# Redesigning a nanobody against a peptidylprolyl isomerase

The target is a peptidylprolyl isomerase from Betaproteobacteria.

Target sequence: MKIDDDALVSIDVSMSDAQDNLLEKTDAPLTYLHGHGDIFSRIEEELRGKEAGAQVRVQLEPEEAFGDYDPELITLVAVDDLGEGVAVGMKVDGASVGASEGVHTVTDIAEGMAVLDGNHPLAGSALRFEVTVIEVRAATDEEIEAADAVALPDFVRVVEPISRTLH

Starting nanobody: QVQLVQSGGGLVQAGGSLRLSCAASVRIGMNYTMGWYRQAPGKQRELVADIFGLFLKRYADSGKGRFTISRDNAKNTVYLQMNRLKPEDTAVYYCHALRLGRSRPEAWGQGTQVTVSS

Folding the sequences together gives this model.
């Protein structure tokens, strides 16, 4: 079966930096629903029309993957505001300590101040993906509906969606 | 808005196990980080474990080797299996989701108390 929209696809993935140093790989095949944004769109494009056993290699620029590095996500906070046990490498909720939302990592502590970095660890990185297609099957109507429907009751779904109606 | 519904938690003896569950109101793919934080008295809310993308897992050192994060794609749910629990694991545990990108919208679960008695 060839990969197209609403296929359930099992893949092995290896992710490397632009110098081919391995960063991560799947331990077991990853299953995704094609055409629903489960994986990076550049990888979806490369996999369309492929079959089980196919192998693709693609490089994603930062904006196609985890985004550009954003220096505005760097914040300085007083060590005293971080509570007990602060150390370099600690990962905290940025909003709780006066930084932006999301995970922040303490990257340095000096002169009573801590540097918090709210960037994704791979922000600003070009990434190389090697993908092997393991299995392709058609999703059932129930599987497609479950993927599009949130698991909550209908009364919870009356909350207005985020304004991006194209998805 | 993304909504996160937690289940699990409670009181357990040291050496015991608990499993936490968190269901998301939106589809979770490579454009989300989803996972667990905890907050003990006098400490900041700290990461326990997360999944970014569909396969990239991180663990805090405090739970490494004892805690396992996993995902059920069909149920849009993330699990935290906590084994060999210690009194220092006592905290309120929060499910967290963050959509990657410029706006970086996030959501928190309601929180659940985990208490490990010695």
């Amino acid at each position: 079966m060839k990969i197209d929209d609403d296929a359930l696809v099992s893949i092995d993935v290896s992710m490397s930096d632009a110098q081919d140093n391995l960063l991560e790989k799947t331990d077991a095949p990853l299953t995704y629903l094609h055409g629903h944004g489960d994986i990076f769109s550049r990888i979806e494009e490369e996999l369309r029309g492929k079959e089980a056993g196919a192998q693709v290699r693609v490089q994603l620029e930062p904006e196609e993957a985890f985004g550009d590095y954003d220096p505005e996500l760097i914040t300085l906070v007083a060590v005293d505001d971080l509570g007990e046990g602060v150390a370099v490498g600690m990962k905290v909720d940025g909003a709780s300590v006066g930084a932006s939302e999301g995970v922040h990592t303490v990257t340095d502590i000096a002169e009573g101040m801590a540097v918090l970095d709210g960037n994704h660890p791979l922000a600003g990185s070009a990434l190389r993906f090697e993908v092997t297609v393991i299995e392709v099957r058609a999703a059932t109507d129930e599987e497609i509906e479950a993927a599009d429907a949130v698991a909550l009751p209908d009364f919870v779904r009356v909350v207005e969606p985020i304004s991006r109606t194209l998805h | 808005q993304v909504q996160l519904v937690q289940s699990g938690g409670g009181l357990v003896q040291a050496g015991g196990s608990l499993r936490l569950s968190c269901a998301a109101s939106v589809r979770i793919g490579m454009n989300y980080t989803m996972g667990w934080y905890r907050q003990a008295p006098g400490k900041q809310r700290e990461l326990v474990a997360d999944i970014f993308g569909l396969f990239l897992k991180r663990y805090a050192d405090s739970g490494k080797g004892r805690f396992t994060i996993s995902r059920d794609n069909a149920k849009n749910t993330v699990y935290l299996q906590m084994n060999r629990l210690k009194p220092e694991d006592t905290a309120v545990y929060y499910c967290h989701a963050l959509r990657l990108g410029r706006s970086r919208p996030e959501a928190w679960g309601q929180g659940t108390q985990v208490t490990v008695s010695s």

Every structure and binding outcome here comes from computer prediction, not measurement.

## L54→F and L56→N

What happens when two leucines in the binder's CDR2 loop become phenylalanine and asparagine? The pair is expected to reduce affinity. In the starting design, L54 rests against the target's L30 and D38, and L56 against its M15, E24 and F66. Afterward, the model cannot place the binder reliably. A polar asparagine may suit M15 and F66 poorly, or the new ring may be too bulky, but the effects cannot be separated.

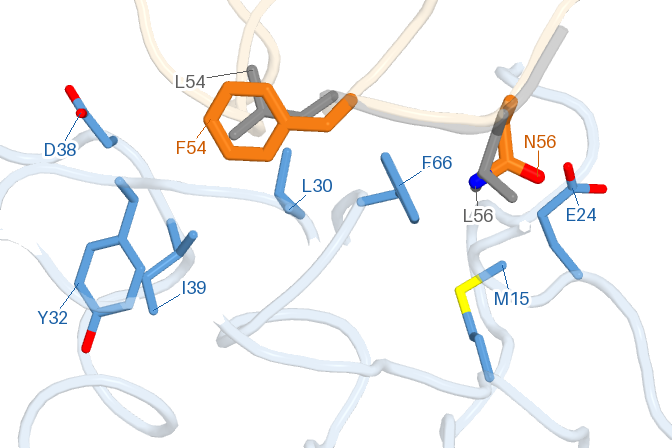
L54→F and L56→N, with old side chains in gray, new ones in orange and target residues, including M15, L30, D38 and F66, in blue. Each close-up shows one of several predicted models, with close polar atoms joined by dashes; the text follows the consensus of the predictions, so the two can differ.

## F52→N

Can asparagine replace the phenylalanine at CDR2 position 52? By the model, this design is far less likely to bind. F52 only grazes the target's H120, yet the swap leaves no dependable binding arrangement. So light a contact does not explain so large a loss.

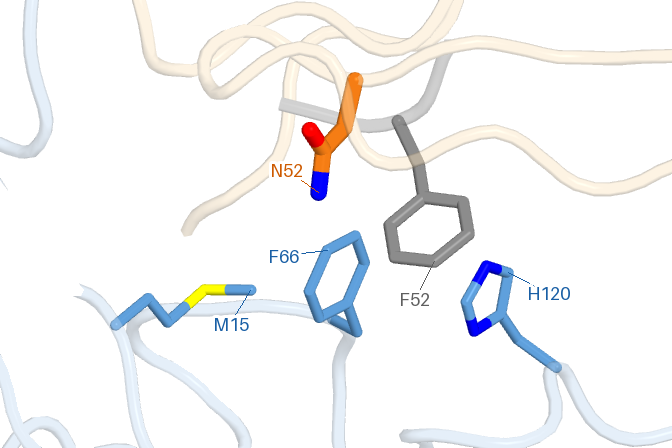
F52→N beside the target's M15, F66 and H120.

## L56→I

Does it matter if CDR2's L56 becomes its isomer, isoleucine? It does: the swap is expected to enhance affinity, and this design becomes the incumbent. I56 keeps leucine's contacts with the target's M15 and F66 and drops the one with E24. Isoleucine is similarly hydrophobic but branches closer to the backbone, a shape that may fit this nonpolar patch better.

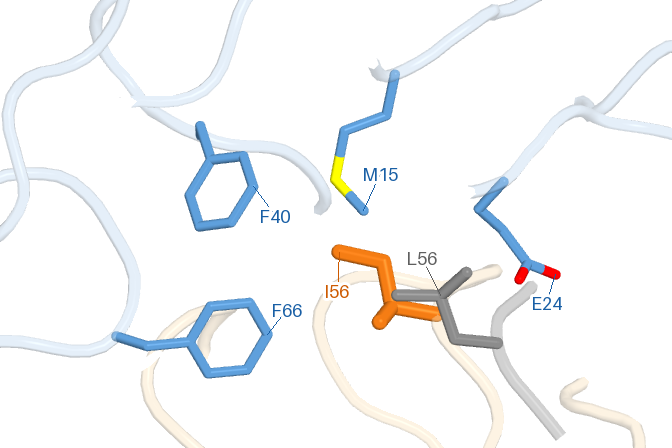
L56→I among the target's M15, E24, F40 and F66.

## R27→G and R58→F

What if two arginines go at once, to glycine in CDR1 and phenylalanine in CDR2? Predicted affinity falls sharply. In the incumbent, R27 forms a salt bridge with the target's D38 and touches its A147, while R58 lies against its K91, V103 and P121. With both replaced, no convincing complex emerges. Either swap could be responsible, since each removes a long, charged side chain from the interface.

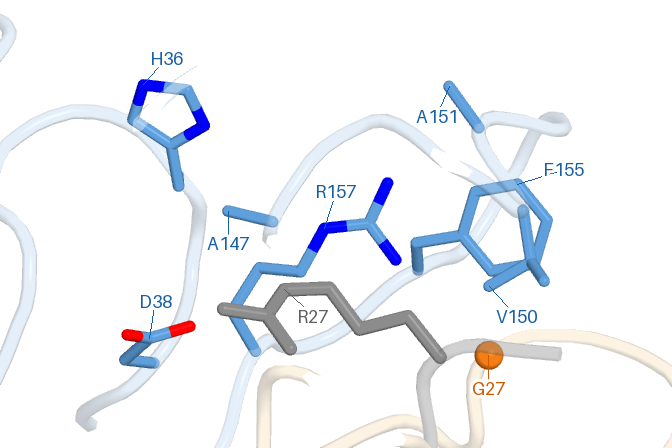
R27→G with nearby target residues, including H36, D38, A147 and V150.

## R58→A

How does the binder fare with R58 alone changed, this time to alanine? It is far less likely to bind, by the model, which no longer settles on a placement. Alanine's methyl group probably cannot reach the target's K91, V103 and P121 as arginine does. Arginine offers a long surface for packing as well as a charge, and this swap gives up both.

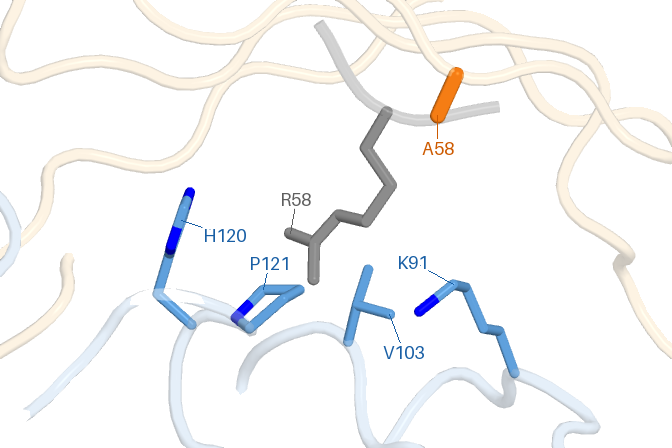
R58→A opposite the target's K91, V103, H120 and P121.

## M30→A

And what does alanine do in place of M30, in CDR1? It makes binding more likely, by the model, and joins I56 in the incumbent. Methionine leans on the target's D38, I39 and F40. Alanine still meets I39 and F40, and its backbone hydrogen-bonds to that of the target's G37. The binder's framework residue N73 also gains a hydrogen bond to the target's D38. The smaller side chain may let the loop sit more snugly.

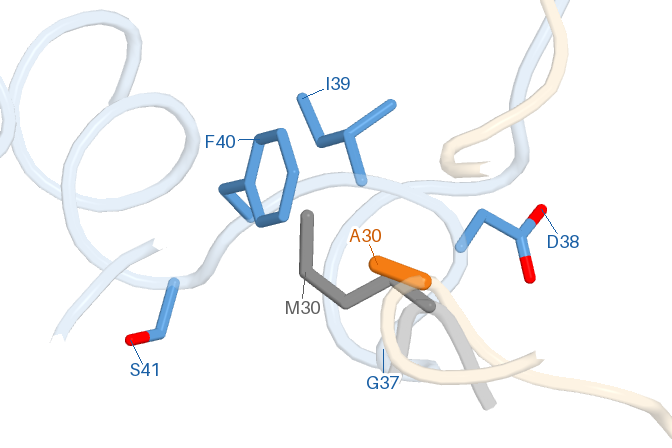
M30→A along the target's G37, D38, I39, F40 and S41.

## R27→Q

Can neutral glutamine stand in for CDR1's R27? The swap is expected to reduce affinity. Q27 still touches the target's A147, but the salt bridge with its D38 becomes an ordinary hydrogen bond. Elsewhere, the binder's F55 loses contact with the target's M15. The likely lesson is that D38 prefers a positively charged partner to a merely polar one.

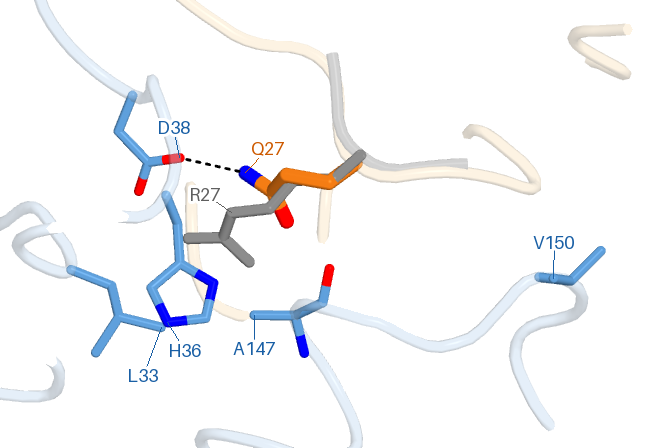
R27→Q near the target's L33, D38 and A147.

## D50→G

What follows from replacing CDR2's D50 with glycine? Binding becomes far less likely, by the model. The aspartate only brushes the target's V103, but without it the binder has no reliable predicted position. The contacts do not account for this. D50 may help shape the binder itself, a job that flexible glycine could do poorly.

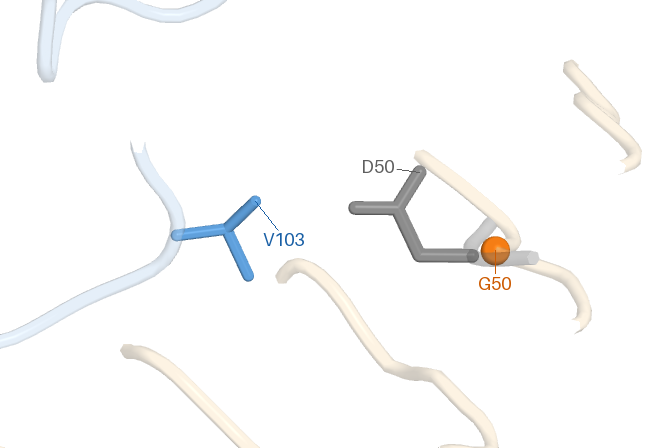
D50→G next to the target's V103.

## F52→S and L100→M

How about serine at CDR2 position 52 together with methionine at CDR3 position 100? The combination is expected to enhance affinity, and both swaps are carried forward.

Just before the change, F52 sits against the target's F40 and F66, and L100 only skims F66. Both new residues engage the target's H120 instead: S52 touches it and makes a hydrogen bond, and M100 lies against it. The binder's F55 and I56 also pick up the target's K25 and E24, respectively. In exchange, the binder loses A30's bond to the target's G37, along with the contacts that L54 and N73 make with its D38. The grip on H120 plausibly outweighs those losses, though neither swap can take the credit alone.

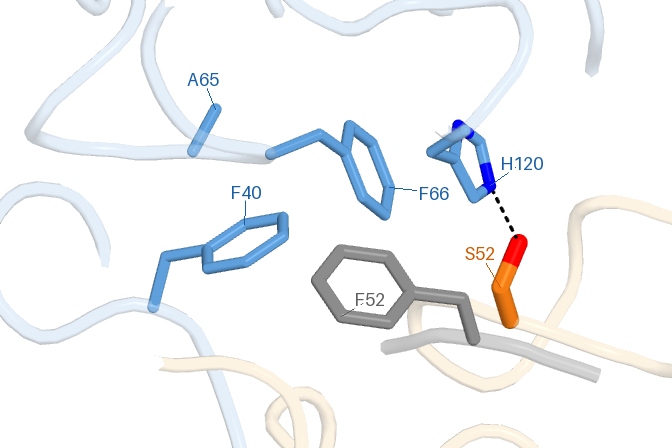
F52→S with the target's F40, A65, F66 and H120.

## G53→A

Is alanine welcome in place of CDR2's G53? The model rates this design less likely to bind. Glycine makes only glancing contact with the target's F40 and F66, whereas alanine presses on F40. Some contacts appear, including binder A30's backbone bond to the target's G37, but F55 and I56 let go of the target's K25 and E24. Even a methyl group may nudge this loop out of its preferred position.

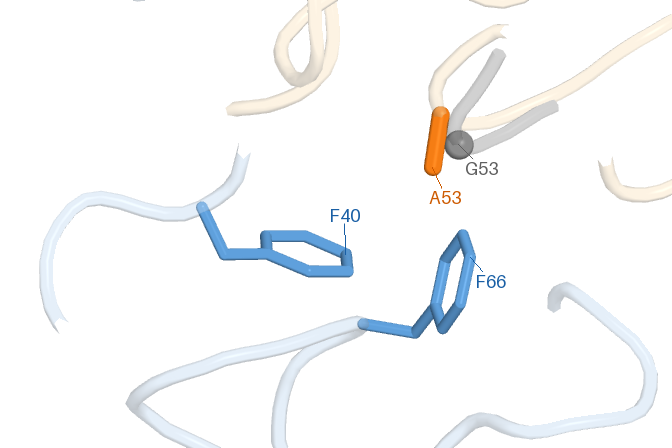
G53→A facing the target's F40 and F66.

## F55→D and L98→F

What comes of aspartate at CDR2 position 55 plus phenylalanine at CDR3 position 98? A large drop in affinity is expected. The incumbent's F55 nestles among the target's V13, M15, E24, K25, T26, L30 and F129, while L98 touches its E101. The new design yields no trustworthy complex. Putting a charge into F55's largely hydrophobic pocket is the obvious suspect, but L98→F may contribute.

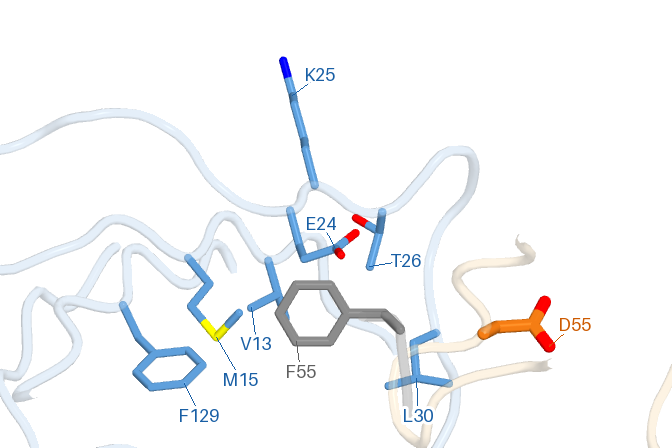
F55→D amid target residues including V13, M15, L30 and F129.

## R58→F

What does phenylalanine do at CDR2 position 58 when it is the only swap? It lowers the predicted affinity. The ring keeps arginine's contact with the target's K91 but misses V103 and P121, and the binder's framework Y37 loses its hydrogen bond to the V103 backbone. The binder's L98 and E106 gain contacts with the target's G102, apparently too little to compensate.

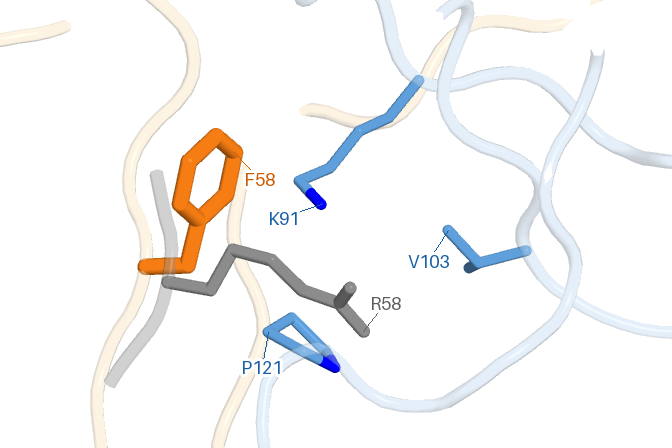
R58→F beside the target's K91, V103 and P121.

## G101→R and S103→R

Do two extra arginines in CDR3 make a difference? By the model, this design is about as likely to bind as the incumbent, which stays. Neither position holds a lasting contact with the target before or after. The binder's S52 gains contact with the target's F66, while its R104 loses a hydrogen bond to the backbone of the target's E101. Added charge seems to do little without a partner.

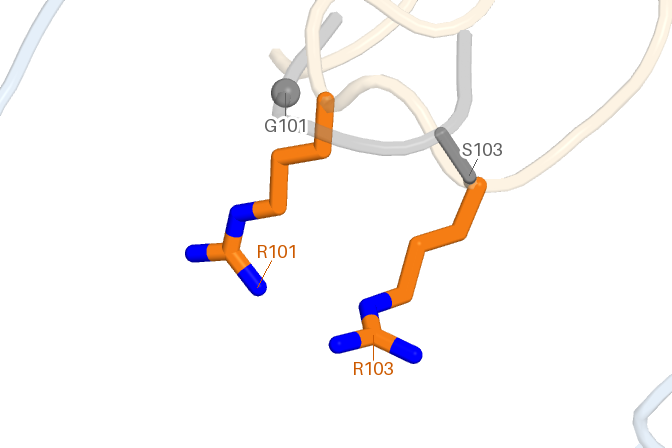
G101→R and S103→R, with no target residue close enough to be drawn.

## R58→Y

Could tyrosine, a ring with a polar tip, serve at CDR2 position 58? It too is expected to reduce affinity. Like phenylalanine, it retains the target's K91 and loses V103 and P121, with the same gains at the target's G102. Binder Y37 keeps its hydrogen bond this time, so the shared problem is more probably that a rigid ring cannot follow arginine's path across the surface.

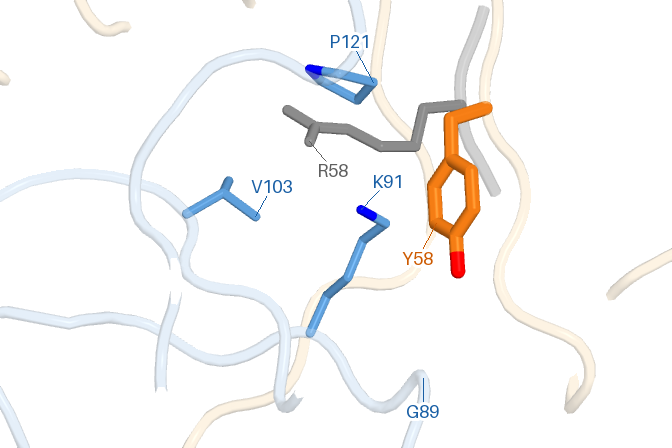
R58→Y near the target's G89, K91, V103 and P121.

## D50→E

What if CDR2's D50 keeps its charge but grows by one carbon, to glutamate? The design is less likely to bind, by the model. Either residue only brushes the target's V103. However, the binder's R58 loses contact with V103, and its framework Q44 loses a hydrogen bond to the backbone of the target's D81. Taken with the glycine result, this suggests that aspartate's exact size helps keep other contacts in place.

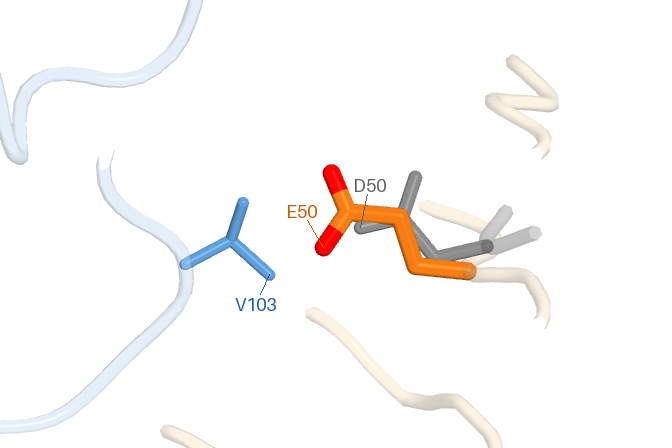
D50→E alongside the target's V103.

## V26→W and F55→Y

How do two larger side chains fare, tryptophan at CDR1 position 26 and tyrosine at CDR2 position 55? Together they are expected to reduce affinity greatly. W26 gives up valine's contact with the target's V150, and Y55 leaves phenylalanine's pocket, only grazing the target's E24 and D38.

The whole binder shifts. Its L54 moves from the target's L30 to F40 and F129, and its Y37 and S52 lose their hydrogen bonds to the target. The pocket may reject tyrosine's hydroxyl, or tryptophan may be too large for its site; this design cannot say which.

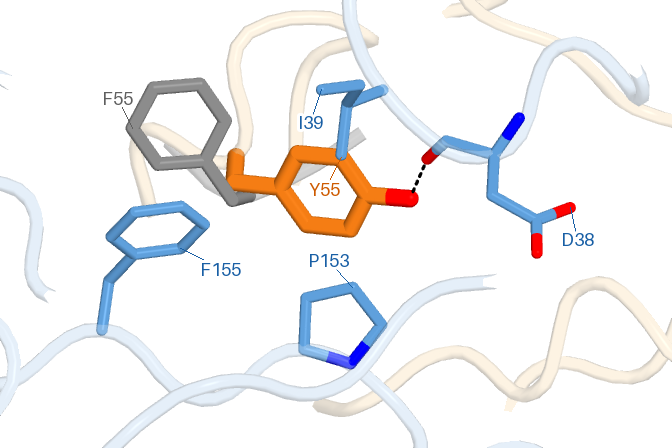
F55→Y, with the old binder laid onto the new pose, near the target's D38, I39, P153 and F155.

## G53→D

What does aspartate bring in place of CDR2's G53? It makes the design far less likely to bind, by the model. D53 contacts the target's I39 and F40 and hydrogen-bonds to the F40 backbone, far more than glycine manages. But the binder loses S52's hydrogen bond to the target's H120, I56's contact with its E24 and K57's salt bridge with its D27. As with alanine, local gains seem to unsettle the rest of CDR2, and a charge beside hydrophobic residues may add to the cost.

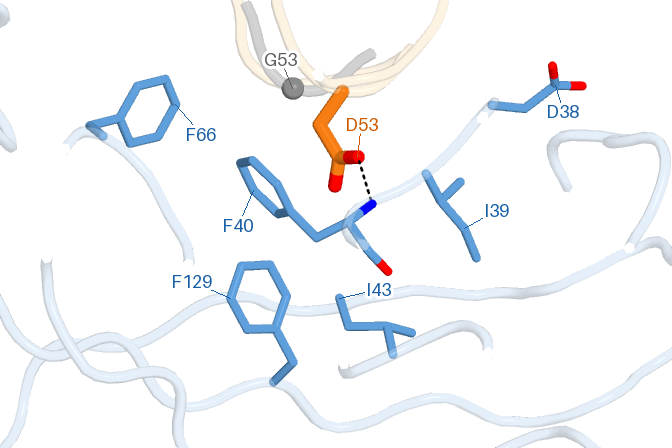
G53→D among target residues including I39, F40, F66 and F129.

## The design with M30→A, F52→S, L56→I and L100→M

The best design carries these four swaps and is far more likely to bind than the starting nanobody, by the model. Its interface is predicted with confidence.

Final sequence: QVQLVQSGGGLVQAGGSLRLSCAASVRIGANYTMGWYRQAPGKQRELVADISGLFIKRYADSGKGRFTISRDNAKNTVYLQMNRLKPEDTAVYYCHALRMGRSRPEAWGQGTQVTVSS

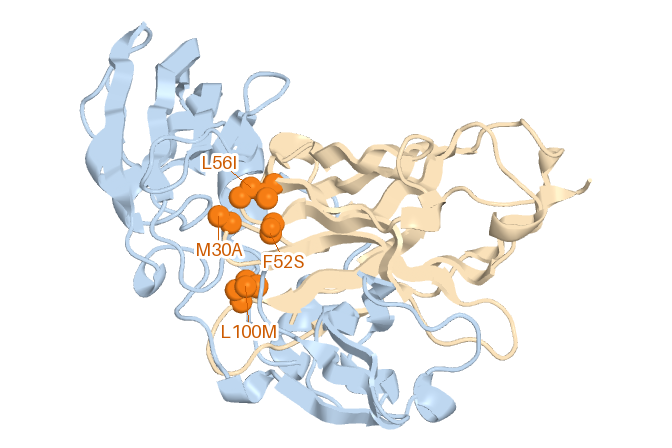
The whole final complex, with the target in pale blue, the binder in pale orange and the side chains that differ from the start as orange spheres.

## What this target wants from a binder

The predictions favor a hydrophobic CDR2, with phenylalanine at 55 in the pocket lined by the target's V13, M15, L30 and F129, and isoleucine at 56 against its M15 and F66. They also favor two arginines: one at 27 to pair with the target's D38, and one at 58 to stretch across its K91, V103 and P121.

Near the target's F40, small residues do best, with alanine at binder position 30 and glycine at 53. Serine at 52 and methionine at 100 are favored as a pair that engages the target's H120.

The framework carries part of the modelled interface too. The binder's R45 and L47 pair backbones with the target's D93 and K91, supported by its own Y37, Q44 and W108, though no swap tests these positions.

The predictions argue against removing the charge at 27, adding a side chain at 53, or putting alanine or a ring at 58. Aspartate and tyrosine at 55 look risky, although each is tried only alongside another swap. Light contact is no sign that a position is free to change: both replacements for D50 lower predicted affinity, as does asparagine alone at 52.